# Design review: a nanobody against a Sphingobacteriaceae ABC transporter ATPase

Target, an ABC transporter ATPase or possibly one domain of it: MQRIWIYQASRELTDGEATRILAELEKFTSQWRAHGTPLAAKAEVRHRRFVILMVDDTVAPPSGCSIDKSVHLLKEIEQELGISLFDRLQVAYRDAGVIKAVPQQEFEQLIRVGKVTGDTVVFNNLVASYPELATHWEVPLRESWHARVFLAER

Starting nanobody: QVQLVESGGGSVQPGGSLRLSCVVSGYTFNIYYVGWFRQVPGKGLEWVSGILPESGSTYYADSVKGRFTISQDNAKNTVYLQMNSLKPEDTAMYYCAALDIDFYYKRLKEYWGKGTQVTVSS

Folding the sequences together gives this model.
């Protein structure tokens, strides 16, 4: 399985920031190992908002320690750029094609005033494999795990 | 094994108050959301209230807004539902449910308690 981890930035990145993050992650993935075995890994930055790590675990599976090392690097990037990559309360969605991200309280208010509906596309950052990015990453709110939190008719 | 145990139900007259507790025990990754739901026999589940433990944000169904207050005590792994100004239509079995999310291993699990009965009658 081509396993992925999606980390959502608390703000839109500049082109320079996205390039810098990708360079740091590519250096990391080139040296990334589990139990002494090199991981078949790559990194992406999509939409100047999402940092994605991928490991092809059919070559070598990642370990808990190897995942922890990737988290430590991401924490360093947070400090360097003054951003959050681990805020689970930020909700990313599309508003007329434009990607926005807001805290859960603001997202709830957007639903209450009708600016966000069950048809609004949200980003499911819990997708586990690279092929799922094409089909299950961007989904209507009503079909996402977010609906269990935000839609009263659950 | 994760368990949610509700308590605090009982019988009360209209206008009375009860406080429900939902105690979460066992190994969890990260409880993202805890909700209270209620059910009258022969009817579907009705969402009542919810809380996001990390931020403390709370949510209420219109039917209970201003009368019910959800709160948490993280030291006791407990979520409370303070129910004031109770009405006969609040009579139901009350359940707590939790969404437990492992963002590293991409696991989402939903846990339900066995329920606690609330009866409001004169």
């Amino acid at each position: 399985m081509q396993r992925i981890w999606i980390y959502q930035a608390s703000r839109e990145l500049t082109d320079g920031e996205a390039t810098r993050i990708l360079a740091e992650l590519e250096k990391f993935t080139s040296q990334w190992r589990a139990h002494g075995t090199p991981l078949a890994a790559k990194a992406e930055v999509r939409h100047r908002r999402f940092v994605i790590l991928m490991v092809d675990d059919t070559v070598a599976p990642p370990s808990g320690c190897s995942i922890d090392k990737s988290v430590h690097l991401l924490k360093e990037i947070e400090q360097e750029l003054g951003i959050s990559l681990f805020d689970r309360l930020q909700v990313a969605y599309r508003d007329a094609g434009v990607i926005k991200a807001v805290p859960q309280q603001e997202f709830e208010q957007l639903i209450r005033v009708g600016k966000v509906t069950g048809d609004t596309v949200v980003f499911n950052n819990l997708v586990a494999s690279y092929p799922e990015l094409a089909t299950h990453w961007e989904v209507p709110l009503r079909e996402s795990w977010h609906a269990r939190v935000f839609l009263a008719e659950r | 094994q994760v368990q949610l145990v509700e308590s605090g139900g009982g019988s009360v007259q209209p206008g009375g108050s009860l406080r429900l507790s939902c105690v979460v025990s066992g190994y969890t990754f990260n409880i993202y959301y805890v909700g209270w739901f209620r059910q009258v026999p022969g009817k579907g589940l009705e969402w009542v209230s919810g809380i996001l433990p990390e931020s403390g944000s709370t949510y209420y169904a219109d039917s209970v807004k201003g009368r019910f207050t959800i709160s948490q005590d993280n030291a006791k792994n407990t979520v409370y539902l303070q129910m004031n100004s109770l009405k006969p239509e609040d009579t139901a079995m009350y359940y707590c449910a939790a969404l437990d999310i492992d963002f590293y291993y991409k696991r989402l699990k939903e846990y339900w308690g066995k329920g606690t009965q609330v009866t409001v009658s004169s």

Residues are numbered sequentially along each chain, not by an antibody scheme. At the outset, the nanobody's CDR1 loop lies against target Arg88, Leu89, Trp145 and Val149, while CDR2 reaches a polar patch of target Gln104, Gln105 and Glu108. CDR3 covers a largely hydrophobic surface that includes target Trp5, Ile67, Val71 and Leu126.

All structures and binding effects here are computed, and none is measured. Each round mutates the parent sequence, the best design up to that point, and is judged against it.

## 1. L52I, Y59W and K106H

Following L52I, Y59W and K106H, the complex is predicted to be much more stable. Binder Ile52 keeps its contact with target Gln104 and adds Val149. Binder Trp59 still lies against target Glu108 and now hydrogen-bonds to it, a natural pairing of indole NH and carboxylate.

Binder His106 stays against target Trp5 and Ala128 but leaves Leu126, and its hydrogen bond goes to the backbone of target Ile4 instead of Asn125. No single mutation can take the credit, and all three carry forward.

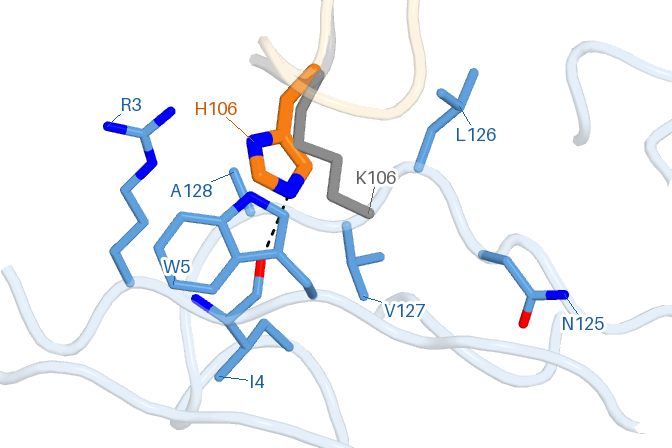
K106H near target Ile4, Trp5, Asn125 and Ala128, with the old side chain gray, the new one orange and target residues blue. Throughout, dashed lines are the polar contacts of just the one model drawn; the description keeps to bonds found in a majority of the models.

## 2. F29D and I52L

The F29D, I52L mutant shows diminished predicted binding. Binder Phe29 has no lasting target contact, and aspartate there only grazes target Arg88. Leucine at 52 keeps target Gln104 but gives up Val149. Either that lost packing or a disturbance of CDR1 could be responsible, and the parent sequence stays.

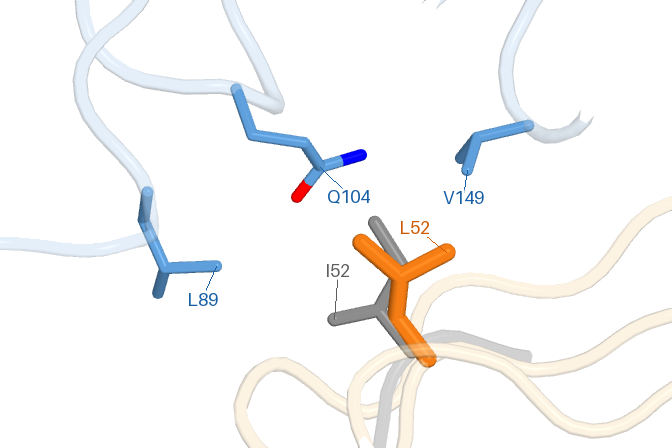
I52L beside target Leu89, Gln104 and Val149.

## 3. Y33E, S57N and Y104A

Here Y33E, S57N and Y104A sharply lower predicted binding. The mutant cannot be placed reliably, so only the old contacts offer clues. Binder Tyr33 rests on target Val149, binder Ser57 hydrogen-bonds to target Gln104 and Gln105, and binder Tyr104 covers target Val71 and Phe86. Removing both rings plausibly costs hydrophobic packing. None of the mutations is kept.

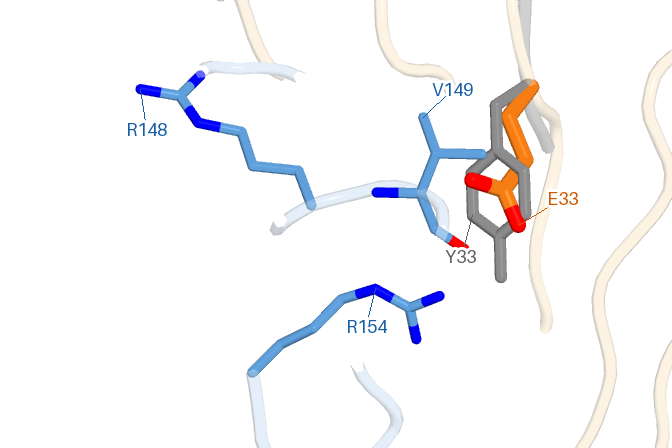
Y33E, overlaid on the parent's pose, with target Arg148, Val149 and Arg154.

## 4. P53T and S57A

The model suggests that P53T with S57A leaves affinity higher than before. Binder position 53 makes no persistent target contact in either form. Alanine at 57 gives up serine's hydrogen bonds but still sits against target Gln105, which now bonds to the backbone of binder Thr58.

Binder Tyr32 moves its hydrogen bond from target Arg88 to Gln104, and binder Trp59 reaches target Val149. CDR2 may be settling into a better fit through either mutation. Both join the parent sequence.

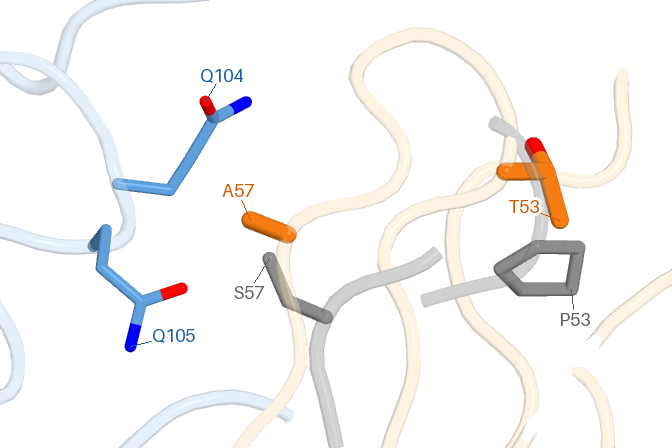
S57A and P53T with target Gln104 and Gln105.

## 5. E54V and S55I

Consider E54V with S55I, which is expected to worsen binding greatly. In the parent, binder Glu54 leans on target Leu89, and binder Ser55 brushes target Leu89 and Gln104. Branched hydrophobic side chains may suit this partly polar spot poorly, but the mutant yields no dependable structure to check. Both are dropped.

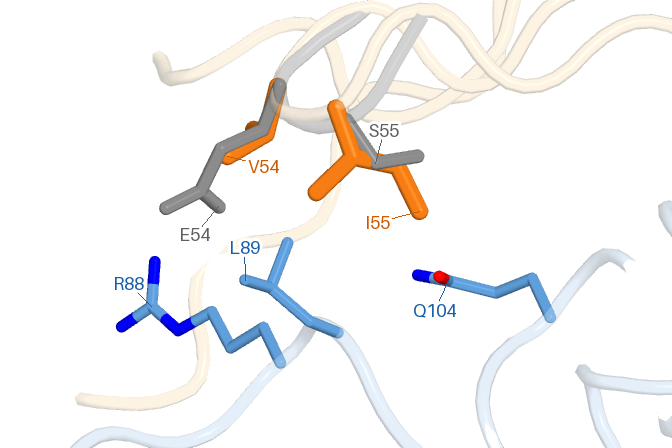
S55I and E54V, overlaid on the parent's pose, with target Arg88, Leu89 and Gln104.

## 6. Y104H

Following Y104H, the modelled complex is more stable. Tyrosine lies against target Tyr7, Val71 and Phe86. The smaller histidine hydrogen-bonds to Tyr7 and sits against target Ile67 and Val71, keeping the backbone bond to target Trp5. A compact polar ring seems to suit this mix of hydroxyl and aliphatic groups.

Elsewhere, binder Tyr105 releases target Ile67, while target Arg88 gains contacts with binder Asn30 and Tyr32 and a salt bridge with binder Glu54. Y104H carries forward.

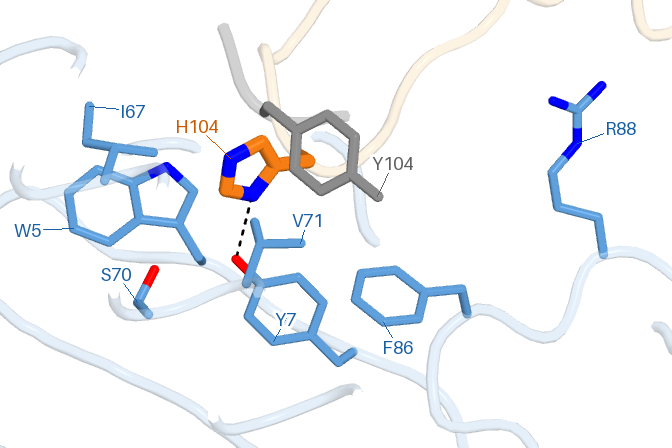
Y104H among target Trp5, Tyr7, Ile67, Val71 and Phe86.

## 7. I52L, R107K and L108N

The I52L, R107K, L108N mutant has greatly diminished predicted binding, and no trustworthy pose emerges. In the parent, binder Ile52 meets target Gln104, binder Arg107 only skims target Leu126, and binder Leu108 nestles against target Leu126 and Trp145. Putting polar asparagine on that hydrophobic patch is a likely cost, though it is not tested alone. The parent sequence stands.

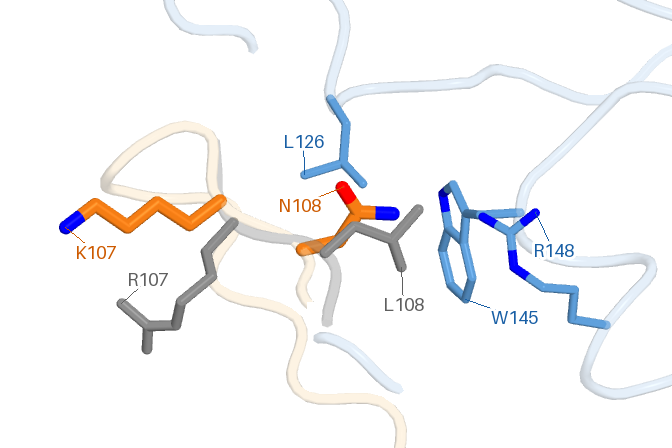
L108N and R107K with target Leu126, Trp145 and Arg148.

## 8. Y33K and I52L

Here Y33K and I52L lower computed binding. Binder Lys33 keeps tyrosine's contact with target Val149 and adds hydrogen bonds to the target backbone at Arg148, Val149 and Arg154. Binder Leu52 shifts from target Gln104 to Val149 and Phe150, and binder Tyr32 and Ser55 lose their bonds to Gln104. The new bonds apparently fail to repay the losses, and neither mutation stays.

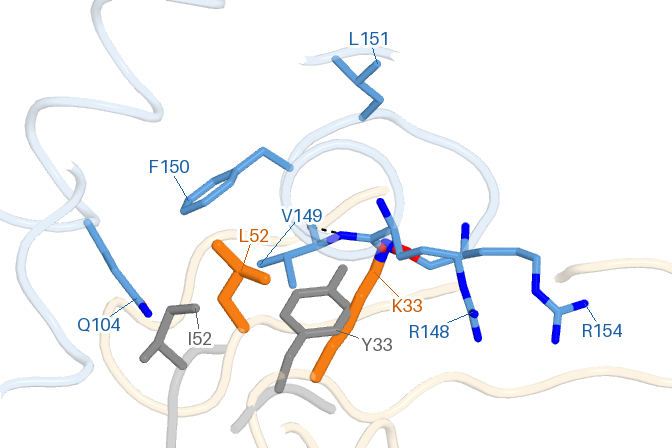
Y33K and I52L with target Gln104, Arg148, Val149, Phe150 and Arg154.

## 9. I52T and H104L

The model suggests that I52T with H104L leaves affinity far lower than before. Binder Thr52 scarcely reaches target Gln104, where isoleucine packs. Binder Leu104 retains target Val71 and backbone bonding, but loses target Ile67 and cannot reproduce histidine's bond to target Tyr7. Either mutation may contribute, and both are discarded.

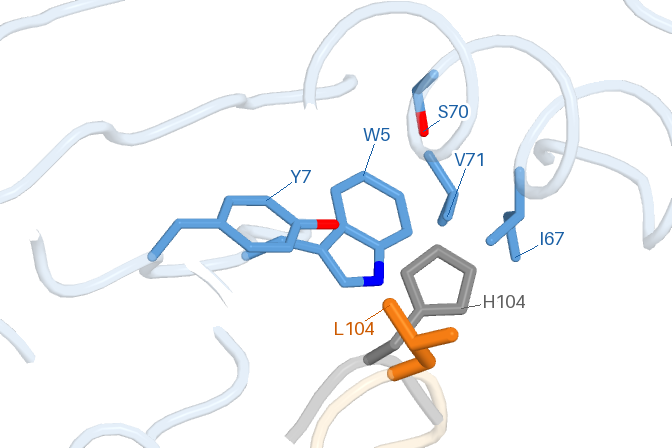
H104L among target Trp5, Tyr7, Ile67 and Val71.

## 10. S55I

Consider S55I alone, which is predicted to worsen binding markedly. Serine's hydrogen bond to target Gln104 gives way to glancing contacts with target Leu89, Gln104 and Gln105. Binder Thr58 also loses its bond to Gln105, and binder Tyr60 and Asp62 let go of target Arg112, suggesting that the added bulk displaces this whole stretch. S55I could therefore account for round 5 by itself. Serine stays.

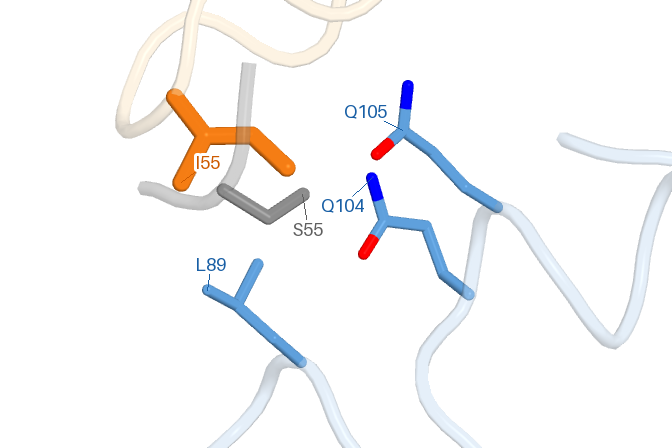
S55I beside target Leu89, Gln104 and Gln105.

## 11. I31V and I101Y

Following I31V and I101Y, the complex is predicted to be much less stable, and its geometry is uncertain. Binder Ile31 bonds to target Arg88 through its backbone, as valine could in principle. Binder Ile101 fits against target Leu126 and Trp145, where tyrosine may be too large, although this pair of mutations cannot establish that. Neither is adopted.

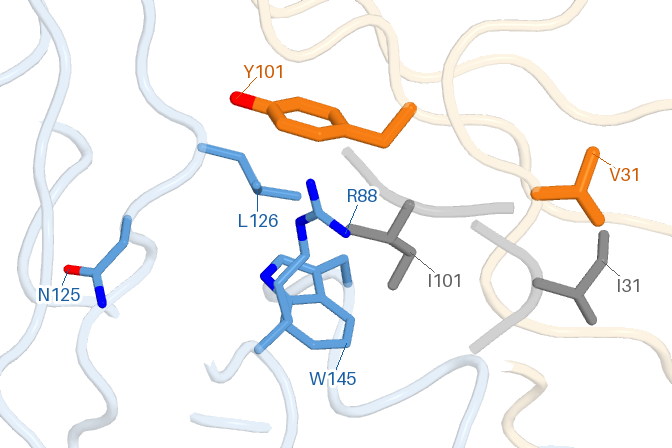
I101Y and I31V with target Arg88, Asn125, Leu126 and Trp145.

## 12. Y33R and E54S

In the Y33R, E54S mutant, predicted binding is severely diminished. There is no reliable structure, but the mutations remove the ring resting on target Val149 and the carboxylate paired with target Arg88. They also make the binder more positive near several target arginines, which may add repulsion. The parent sequence is unchanged.

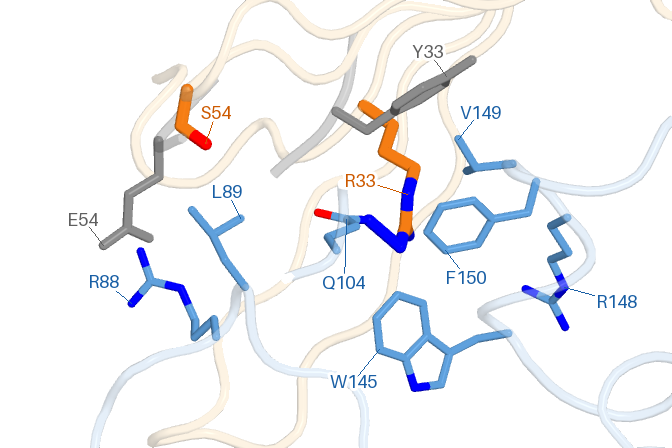
Y33R and E54S with target Arg88, Leu89, Arg148 and Val149.

## 13. W59Y and H104F

Here W59Y and H104F lower modelled binding substantially. Binder Tyr59 keeps target Glu108 and bonds to target Gln104, but lacks tryptophan's contacts with target Val149 and Phe150. Binder Phe104 packs much as the original tyrosine does, without histidine's hydrogen bond to target Tyr7. Both losses are plausible causes, and neither mutation is retained.

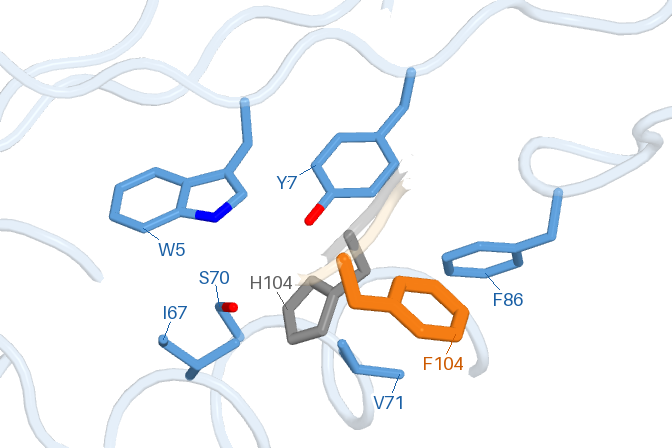
H104F among target Trp5, Tyr7, Ile67, Val71 and Phe86.

## 14. Y33A and W59Y

The model suggests that Y33A with W59Y leaves affinity much lower. Binder Ala33 hardly reaches target Val149, while binder Tyr59 keeps target Glu108 but trades Val149 and Phe150 for Leu151. Binder Phe37 and Trp47 pick up target Phe150, yet hydrogen bonds to target Gln104 and Gln105 disappear. The smaller side chains probably cover Val149 too thinly, and the parent sequence remains.

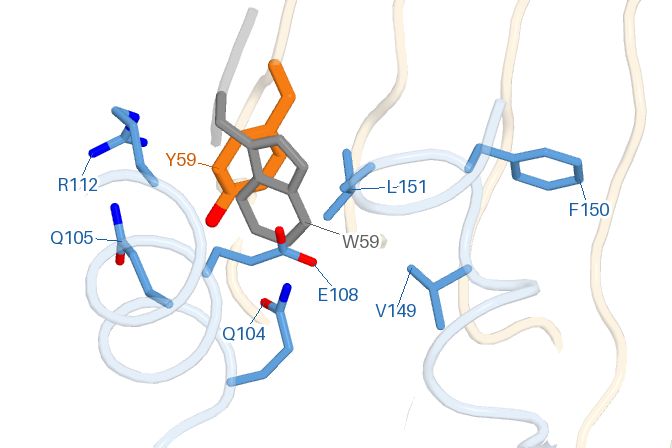
W59Y with target Glu108, Val149, Phe150 and Leu151.

## 15. N30I

Consider N30I, which is expected to weaken binding considerably. Binder Asn30 hydrogen-bonds to target Arg88 through both backbone and side chain, whereas isoleucine keeps only the backbone bond. Binder Tyr60 also loses its bond to target Arg112. The amide appears to be a valuable partner for Arg88, and asparagine stays.

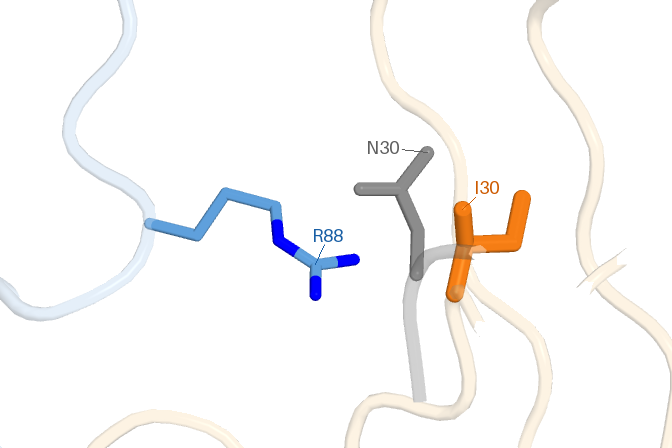
N30I beside target Arg88.

## 16. A57E

Following A57E, the computed complex is far less stable. Glutamate touches target Gln105 as alanine does, so its own contacts do not explain the drop. However, the bonds from binder Thr58 to Gln105 and from binder Tyr32 to target Gln104, both gained in round 4, vanish. A long, charged side chain may prevent that close fit. Alanine stays.

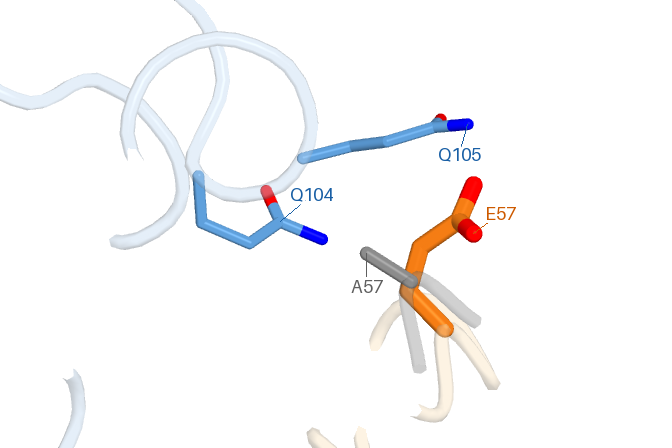
A57E beside target Gln104 and Gln105.

## The resulting design

The best design comes from round 6 and carries L52I, P53T, S57A, Y59W, Y104H and K106H. It is predicted to bind far better than the starting nanobody, with a confidently modelled interface.

Final sequence: QVQLVESGGGSVQPGGSLRLSCVVSGYTFNIYYVGWFRQVPGKGLEWVSGIITESGATWYADSVKGRFTISQDNAKNTVYLQMNSLKPEDTAMYYCAALDIDFHYHRLKEYWGKGTQVTVSS

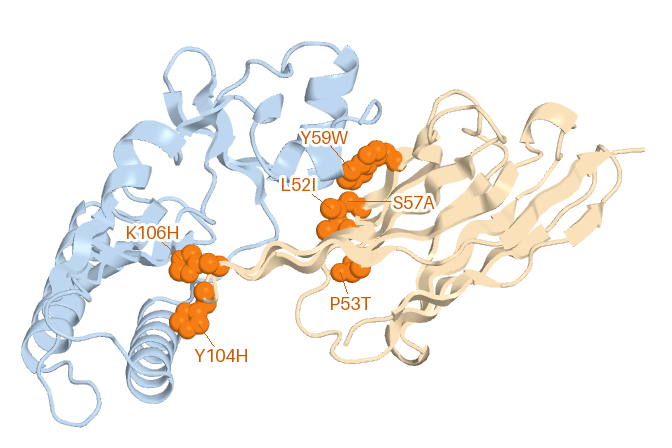
The final complex, with the target pale blue, the binder pale orange and side chains that differ from the start as orange spheres.

## What this target wants

The predictions favor polar partners for target Arg88, namely an amide at binder position 30 and, less certainly, an acid at 54. Around target Gln104 and Gln105 they favor small side chains, with serine at binder 55 and alanine at 57. At binder 104, histidine is preferred to tyrosine, probably because it bonds to target Tyr7 while still packing.

Other preferences rest on combined mutations and are more tentative. The models favor binder Tyr33 and Trp59 over target Val149, binder Ile52 against target Gln104, and binder His106 beside target Trp5. Target Leu126 and Trp145 appear best served by aliphatic side chains at binder 101 and 108.

The clearest changes to avoid, by these predictions, are isoleucine in place of the hydrogen-bonding residues at binder 30 or 55, and glutamate at 57. Every variant that replaces binder Tyr33 also fares worse, even the one that gains hydrogen bonds there.